Scientist: The target is a ricin B lectin domain-containing protein from Polyporaceae.

Target sequence: MKTFFAVLATALTAASYVEAAIPNNTPLHINSHLDSGLALTLANNVPTAFLLVDSPGSSTPSDLSLFNLTAGEQYGQIFHDDLCITANGVTPGNALVVDTCSDDPAQLWWMAESRLTIQNADNNCITLCDEALRAVVLLEACNITIADRQEWKTFVAITRPDL

Starting minibinder: MTIEEKIEEVEERLENAKGNYELLKQIYKEFKKDEGKSESMKYYVKKAMKLMLKLMKEYQRELKVLRKELKEEEEEEEE

Predicted structure:
Amino acid sequence: MKTFFAVLATALTAASYVEAAIPNNTPLHINSHLDSGLALTLANNVPTAFLLVDSPGSSTPSDLSLFNLTAGEQYGQIFHDDLCITANGVTPGNALVVDTCSDDPAQLWWMAESRLTIQNADNNCITLCDEALRAVVLLEACNITIADRQEWKTFVAITRPDL
Amino acid sequence: MTIEEKIEEVEERLENAKGNYELLKQIYKEFKKDEGKSESMKYYVKKAMKLMLKLMKEYQRELKVLRKELKEEEEEEEE
């Protein structure tokens, strides 16, 4: 009877581990914790494009909401094709942009499983400006009082036809 | 990277920033029609438009410097 409870606890731990694990080099949707219908999205597929949120699969082209991580839960790049999310040239409170992936440390982000935040070395977080379709995504100081706008959930993209 | 290659890269960035500005104008018009949370959305879209204008000015200044450097390099090579 007591071993039955241990098995149940193990199952819950396994489920949490799978949901919290953020794989590297795997196409992901990165959705607002406030509203899973709001996915991190490139406004364009070019250097200097800004980030917004949009509905997954409703963007044109819909692949602009797909991102890969170079390091998963380590300091690493968040990228689409050869474009990396960067804080370079971005004052906090302004729209985040992408740029050609490089060794620039401003392209490094920590995604912490336990916090769901995406933050850089300067303690600035990827932040949703408002809970609405096509809302701009900002660089902003990481702040527990606005944590809901700074928390993101990742999902492996299920539309990979060659897999 | 050569000075000429840097110029080409900055010219591309300038054109991209112009395109982003036009897209943000389009988004701003969409939010203007929506009465819901349009005030905060308009604020952040206008801030993003200002960022794109700032980037365009910075790229234009950078191009001016790079073109001057290219001209000086060419003059030194002819000497």
């Amino acid at each position: 009877m007591k071993t039955f409870f241990a098995v149940l606890a193990t199952a819950l731990t396994a489920a949490s581990y799978v949901e919290a694990a953020i794989p590297n080099n795997t196409p992901l949707h990165i959705n607002s914790h406030l509203d899973s219908g709001l996915a991190l999205t490139l406004a364009n597929n070019v250097p200097t494009a800004f980030l917004l949120v949009d509905s997954p699969g409703s963007s044109t082209p819909s692949d602009l909401s797909l991102f890969n991580l170079t390091a998963g839960e380590q300091y690493g790049q968040i990228f689409h094709d050869d474009l990396c999310i960067t804080a370079n040239g971005v004052t906090p409170g302004n729209a985040l942009v992408v740029d050609t992936c490089s060794d620039d440390p401003a392209q490094l982000w920590w995604m912490a499983e336990s916090r769901l935040t995406i933050q850089n070395a300067d303690n600035n977080c990827i932040t949703l400006c408002d809970e609405a379709l096509r809302a701009v995504v900002l660089l902003e100081a990481c702040n527990i009082t606005i944590a809901d706008r700074q928390e993101w959930k990742t999902f492996v993209a299920i539309t990979r036809p060659d897999l | 990277m050569t000075i000429e290659e840097k110029i080409e890269e900055v010219e591309e960035r300038l054109e991209n920033a112009k395109g982003n500005y036009e897209l943000l104008k389009q988004i701003y018009k969409e939010f203007k029609k929506d009465e819901g949370k349009s005030e905060s959305m308009k604020y952040y879209v206008k801030k993003a438009m200002k960022l794109m204008l700032k980037l365009m000015k910075e790229y234009q200044r950078e191009l001016k410097v790079l073109r001057k450097e290219l001209k000086e390099e060419e003059e030194e090579e002819e000497e």

Every structure and binding outcome here is predicted, not measured.

What does Leu24Arg + Ile27Val do to the binder?

Colleague: Both original residues rest against target Phe50, and Ile27 also meets target Arg134. The pair is predicted to be severely damaging, so the starting design stays. No reliable bound arrangement emerges, perhaps because adding charge and shortening a side chain spoil the ring's hydrophobic cover.

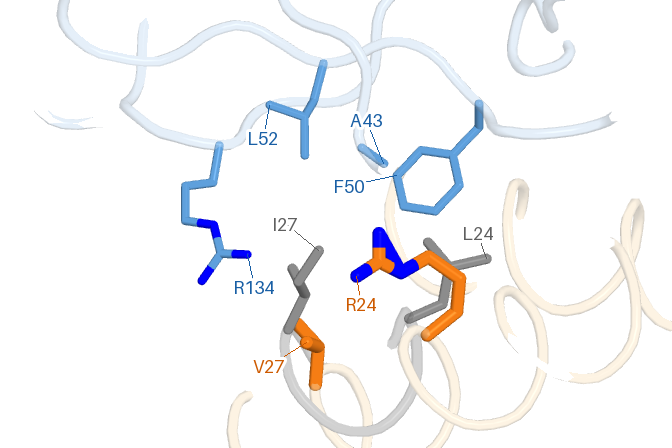
Leu24Arg + Ile27Val is overlaid on the earlier pose, with old side chains gray, new ones orange and target residues, including Phe50 and Arg134, blue. Throughout, dashed lines are the polar contacts of just the one model drawn; some don't hold up in repeat predictions, and the text doesn't count them.

Scientist: And Glu30Asp + Met52Gln?

Colleague: Glu30 forms a salt bridge with target Arg134, while Met52 grazes target Thr48, Phe50 and Val97. This trial is predicted to be advantageous and becomes the current lead. Asp30 has no stable contact, but Gln52 hydrogen-bonds to the target's Thr48 backbone, which may outweigh the lost bridge.

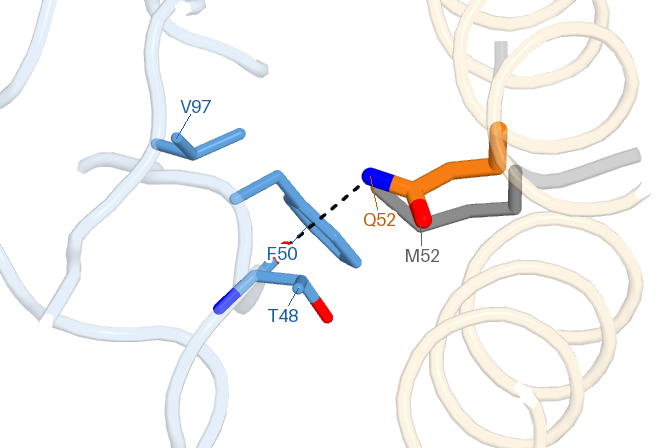
Met52Gln is shown with target Thr48, Phe50 and Val97.

Scientist: What about Leu23Trp + Phe31Ile?

Colleague: Leu23 touches target Ala43 and Phe50, and Phe31 touches target Arg134. Replacing them is predicted to be highly damaging. The binder finds no convincing placement, so crowding by tryptophan is only a guess.

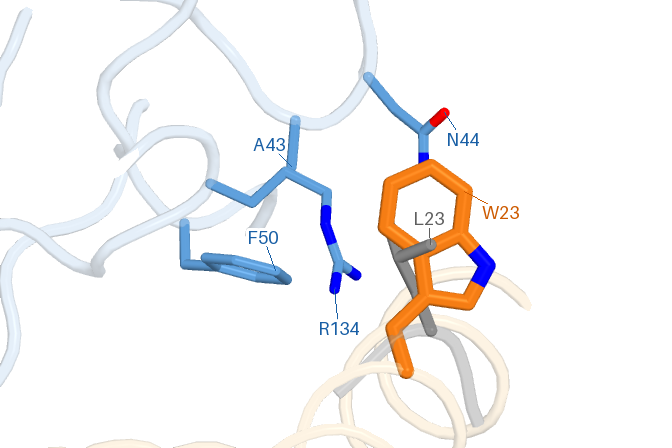
Leu23Trp is shown with target Ala43, Asn44 and Phe50.

Scientist: On the second helix, how does Tyr44Ile + Lys47Val fare?

Colleague: Tyr44 meets target Cys129, while Lys47 lies against target Leu138 and pairs with Glu140. The change is predicted to be strongly damaging. Ile44 reaches target Cys129 and Leu138, but Val47 only brushes target Gly93. Losing lysine's reach and charge may contribute, as may placing two beta-branched residues in a helix.

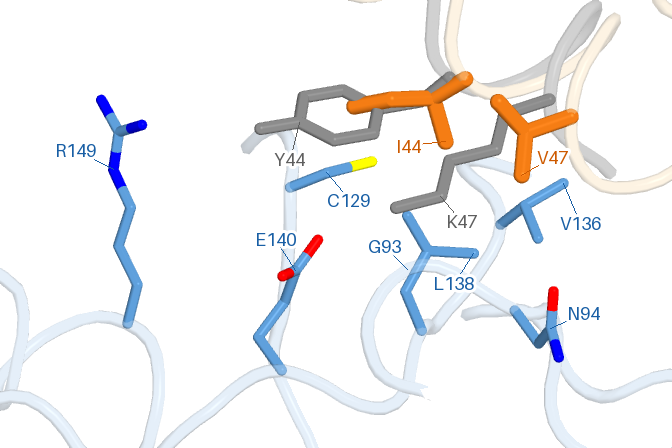
Tyr44Ile + Lys47Val appears beside target Gly93, Cys129, Leu138 and Glu140.

Scientist: And Lys47Pro + Glu58Asp?

Colleague: Lys47 has those same partners, and Glu58 skims target Val90 and Thr91. These replacements are predicted to be tolerated, leaving the current lead in place. Pro47 hardly reaches target Asn94, and Asp58 has no lasting contact. New packing, of binder Tyr44 on target Leu138 and binder Leu51 on target Asn88, may compensate.

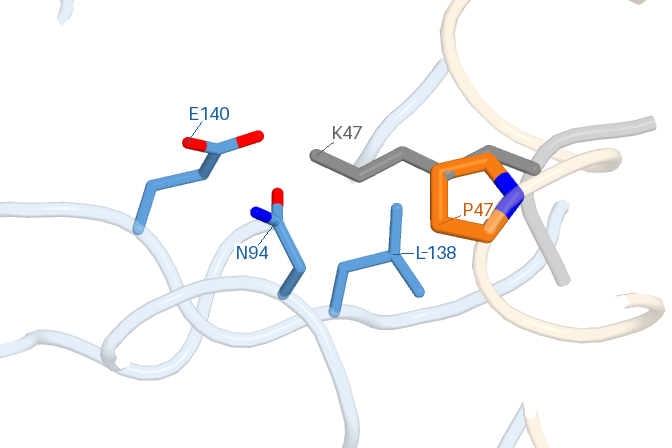
Lys47Pro is shown with target Asn94, Leu138 and Glu140.

Scientist: What happens with Asn20Gln + Met41Ala?

Colleague: Asn20 hydrogen-bonds to target Thr48 and touches Phe50, while Met41 covers target Asp130, Ala132 and Ala135. Together they give a variant predicted to be advantageous, which is carried forward. Gln20 packs against target Ala49 and Phe50 and bonds to the latter's backbone, and Ala41's backbone bonds to target Asp130. The longer amide and smaller side chain may fit these loops better, though neither is tested alone.

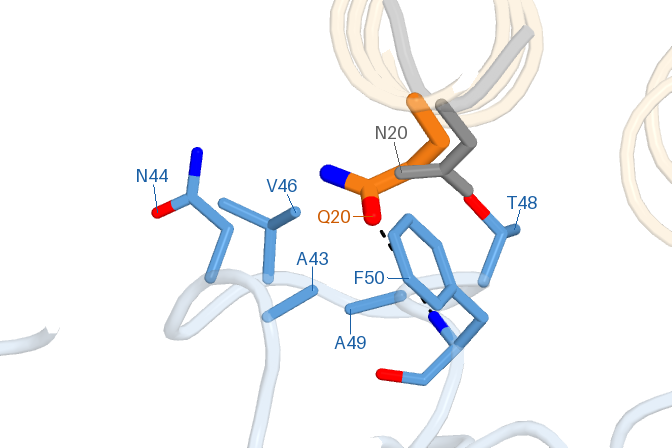
Asn20Gln appears beside target Thr48, Ala49 and Phe50.

Scientist: How about Ile27Gln + Lys47Leu?

Colleague: Ile27 now sits against target Phe50 and Arg134, and Lys47 bonds to the target's Gly93 backbone. This trial is predicted to be very damaging. Gln27 bonds to the target's Arg134 backbone, and Leu47 touches target Gly93 and Leu138. That probably cannot repay the lost packing on Phe50 and a broken salt bridge between binder Asp30 and target Arg134.

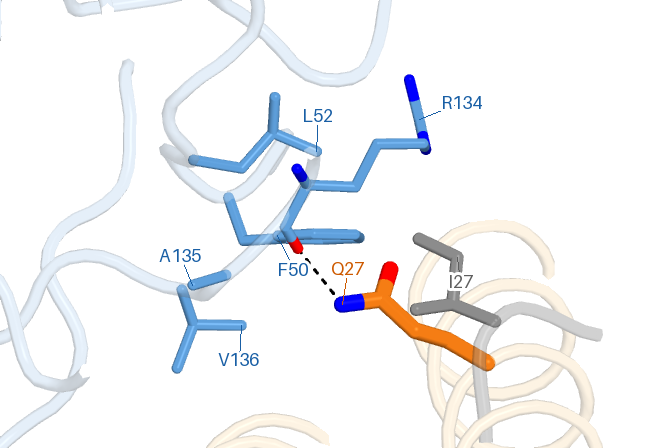
Ile27Gln is shown with target Phe50 and Arg134.

Scientist: And Ala17Ser + Tyr44Ser?

Colleague: Ala17's backbone bonds to target Thr48, and Tyr44 leans on target Cys129 and Leu138. The pair is predicted to be advantageous, making it the current lead. Ser17 keeps the same bond, while Ser44 keeps both partners and adds packing and a hydrogen bond to the backbone of target Val136. A small residue here plausibly lets the helix settle closer, although Ser17 may contribute.

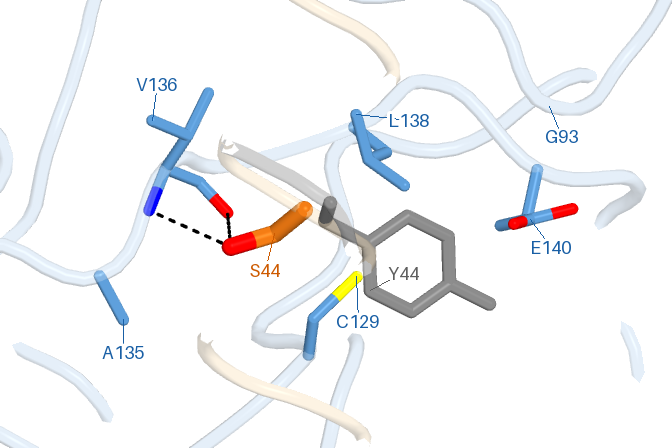
Tyr44Ser appears beside target Cys129, Val136 and Leu138.

Scientist: What does Gln20Asn + Ser44Tyr do?

Colleague: Gln20 engages target Asn44, Ala49 and Phe50, and binder Ser44 has the contacts just described. Reverting both is predicted to be severely damaging. Asn20 returns to target Thr48, and Tyr44 loses target Val136, suggesting that its ring obstructs a close fit.

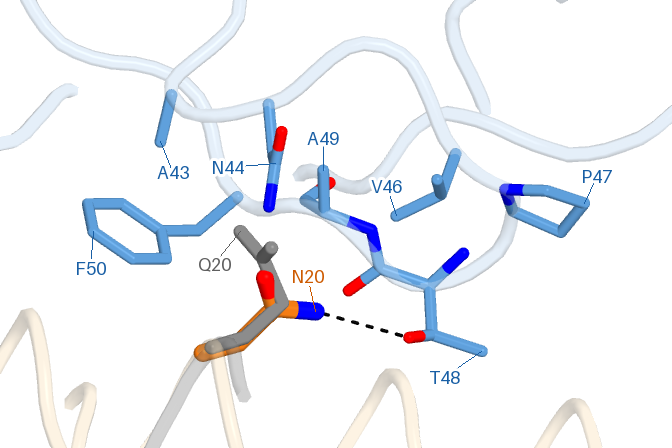
Gln20Asn is shown with target Asn44, Thr48, Ala49 and Phe50.

Scientist: And Leu24Ile + Lys47Ile?

Colleague: Leu24 touches target Phe50, while Lys47 contacts target Gly93 and Leu138. This one is predicted to be damaging. Ile24 retains its partner, and Ile47 meets target Asn94, Ala95 and Leu138. Its side chain cannot hydrogen-bond to Gly93, which may matter alongside bonds lost from the binder's first helix.

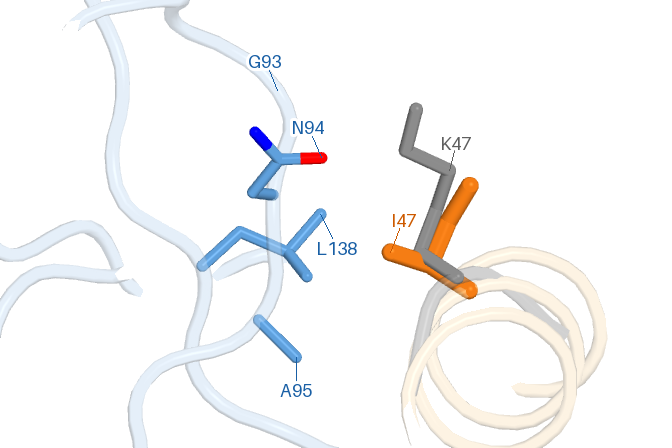
Lys47Ile appears beside target Gly93, Asn94, Ala95 and Leu138.

Scientist: What about Ser40Tyr + Ala41Met?

Colleague: Ser40 hydrogen-bonds to target Asp130 and the Cys129 backbone, and Ala41 touches Asp130. The replacements are predicted to be damaging. Tyr40 rests on target Cys129 and bonds to Glu140, and Met41 adds target Ala132. However, binder Ser44 loses its bond to target Val136, so the extra bulk may prop the helix away.

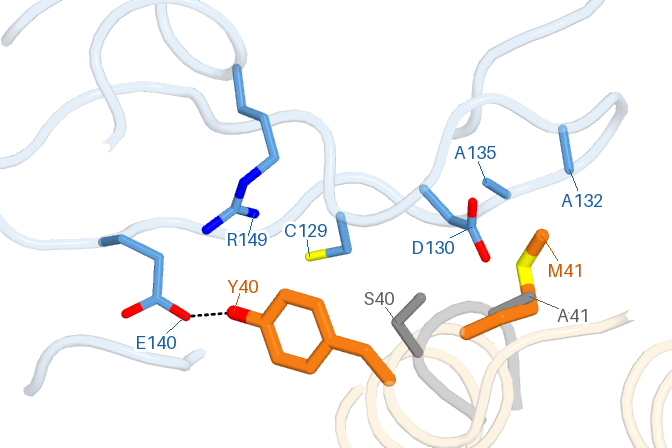
Ser40Tyr + Ala41Met is shown with target Cys129, Asp130, Ala132 and Glu140.

Scientist: How does Phe31Leu + Ser44Leu fare?

Colleague: Phe31 spans target Ala132, Arg134 and Ala135, and Ser44 nestles against target Cys129, Val136 and Leu138. The trial is predicted to be highly damaging. Leu31 merely grazes target Asp130, and Leu44 loses Val136. Leucine seems too small for the first site and too large for the second.

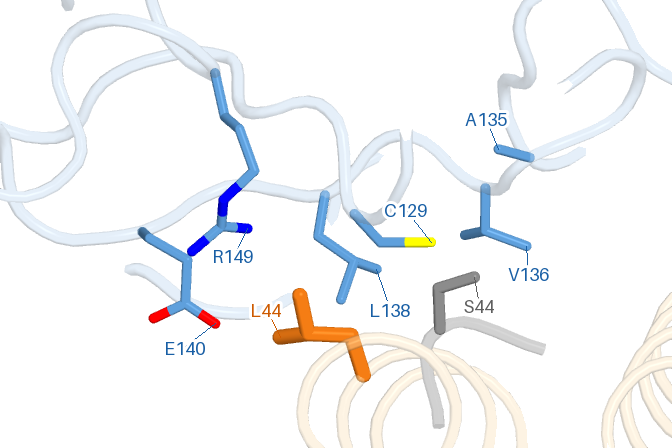
Ser44Leu appears beside target Cys129, Val136 and Leu138.

Scientist: And Ala41Leu + Ser44Pro?

Colleague: Ala41 touches target Asp130, and Ser44 both packs and bonds at target Val136. The change is predicted to be tolerated but is not kept. Leu41 still meets Asp130, and Pro44 preserves serine's packing without the hydrogen bond, suggesting that compactness matters more than the hydroxyl.

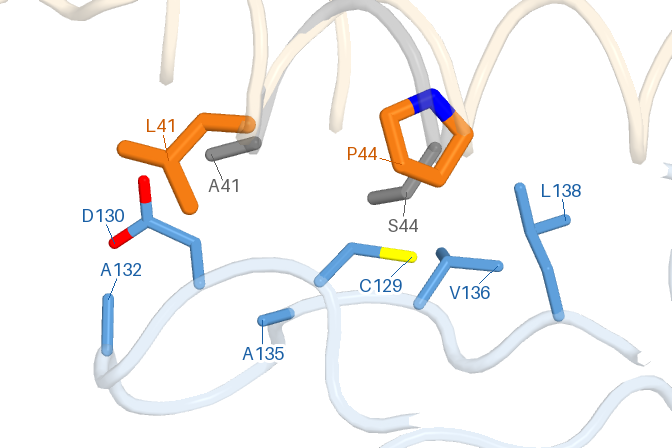
Ala41Leu + Ser44Pro is shown with target Cys129, Asp130, Val136 and Leu138.

Scientist: What happens with Gln20Asn + Gln52Glu?

Colleague: Gln20 bonds to target Asn44 and the Phe50 backbone, and Gln52 to the target's Thr48 backbone. This pair is predicted to be tolerated, and the current lead stands. Glu52 makes only glancing contact, but Asn20 bonds to Thr48, perhaps compensating. That points to tyrosine as the likelier problem in the earlier double reversion.

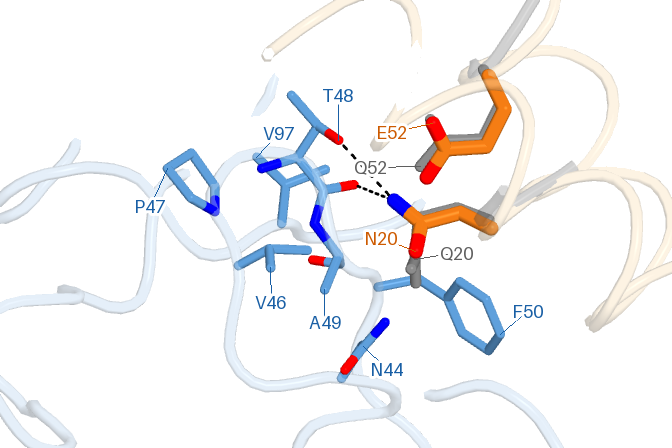
Gln20Asn + Gln52Glu appears beside target Asn44, Thr48, Ala49 and Phe50.

Scientist: And Tyr43Lys + Gln52Lys?

Colleague: Tyr43 lies against target Leu138, and Gln52 holds the target's Thr48 backbone. The lysines are predicted to be severely damaging. With no dependable complex, contacts cannot explain why, though burying charge near hydrophobic residues could be costly.

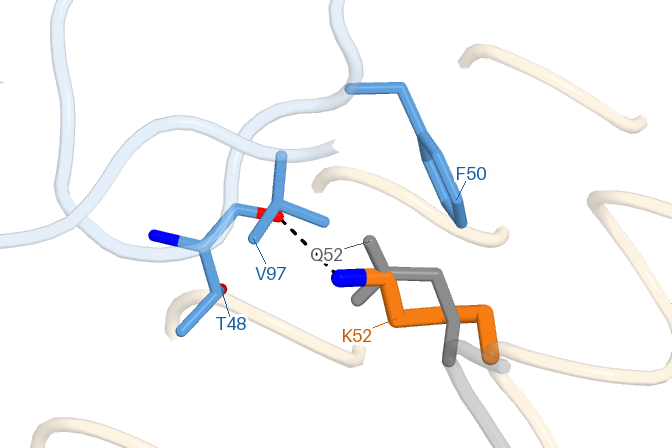
Gln52Lys is shown with target Thr48, Phe50 and Val97.

Scientist: What about Ser44Gly + Ala48Gly?

Colleague: Both original residues touch target Val136, with Ser44 also meeting Cys129 and Leu138. The trial is predicted to be tolerated, without displacing the current lead. Both glycines make only faint contact, so avoiding bulk here may matter more than filling space.

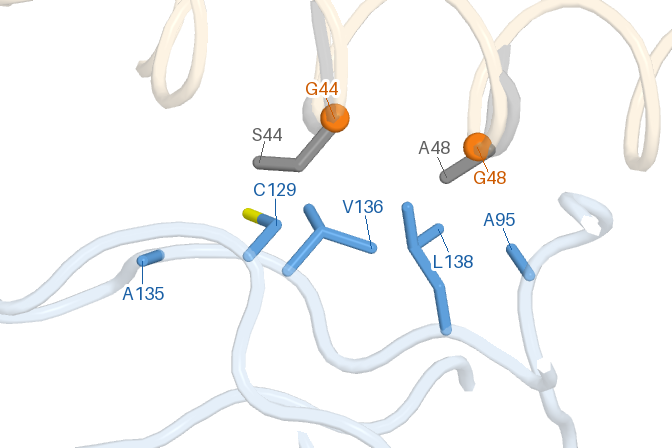
Ser44Gly + Ala48Gly appears beside target Ala95, Cys129, Val136 and Leu138.

Scientist: Which design is best overall?

Colleague: The one carrying Ala17Ser + Asn20Gln + Glu30Asp + Met41Ala + Tyr44Ser + Met52Gln, which is predicted to be far better than the start.

Its sequence: MTIEEKIEEVEERLENSKGQYELLKQIYKDFKKDEGKSESAKYSVKKAMKLQLKLMKEYQRELKVLRKELKEEEEEEEE

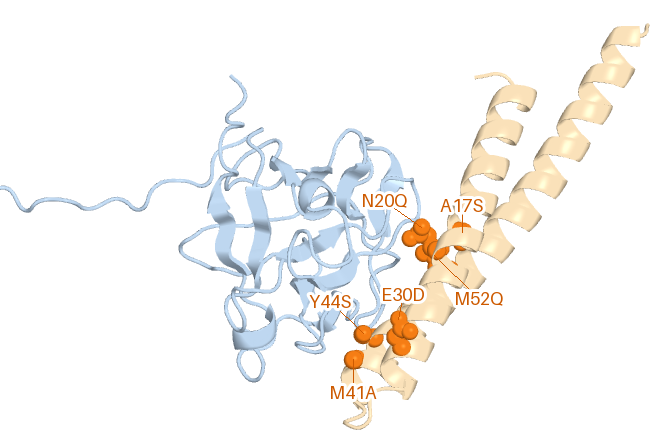
The whole complex shows the target in pale blue, the binder in pale orange and side chains changed from the start as orange spheres.

Scientist: What does this target want from a binder?

Colleague: The predictions favor hydrophobic cover for target Phe50 from binder Leu23, Leu24 and Ile27, with binder Phe31 against the target's Arg134 loop. They favor hydrogen-bonding side chains at binder positions 20 and 52, serine at 40 beside target Asp130, and a compact residue at 44 facing target Val136. Position 41 accepts alanine or leucine. Lysine suits 47, where valine, leucine and isoleucine all appear in damaging pairs, although proline is tolerated. Binder Arg13, Asn16, Leu51 and Tyr59 also make contacts but remain untested.

The predictions disfavor bulk at binder positions 40 and 44, thinner cover on target Phe50, and positive charge at binder positions 24, 43 or 52. Because every trial pairs replacements, each single-position preference is an inference.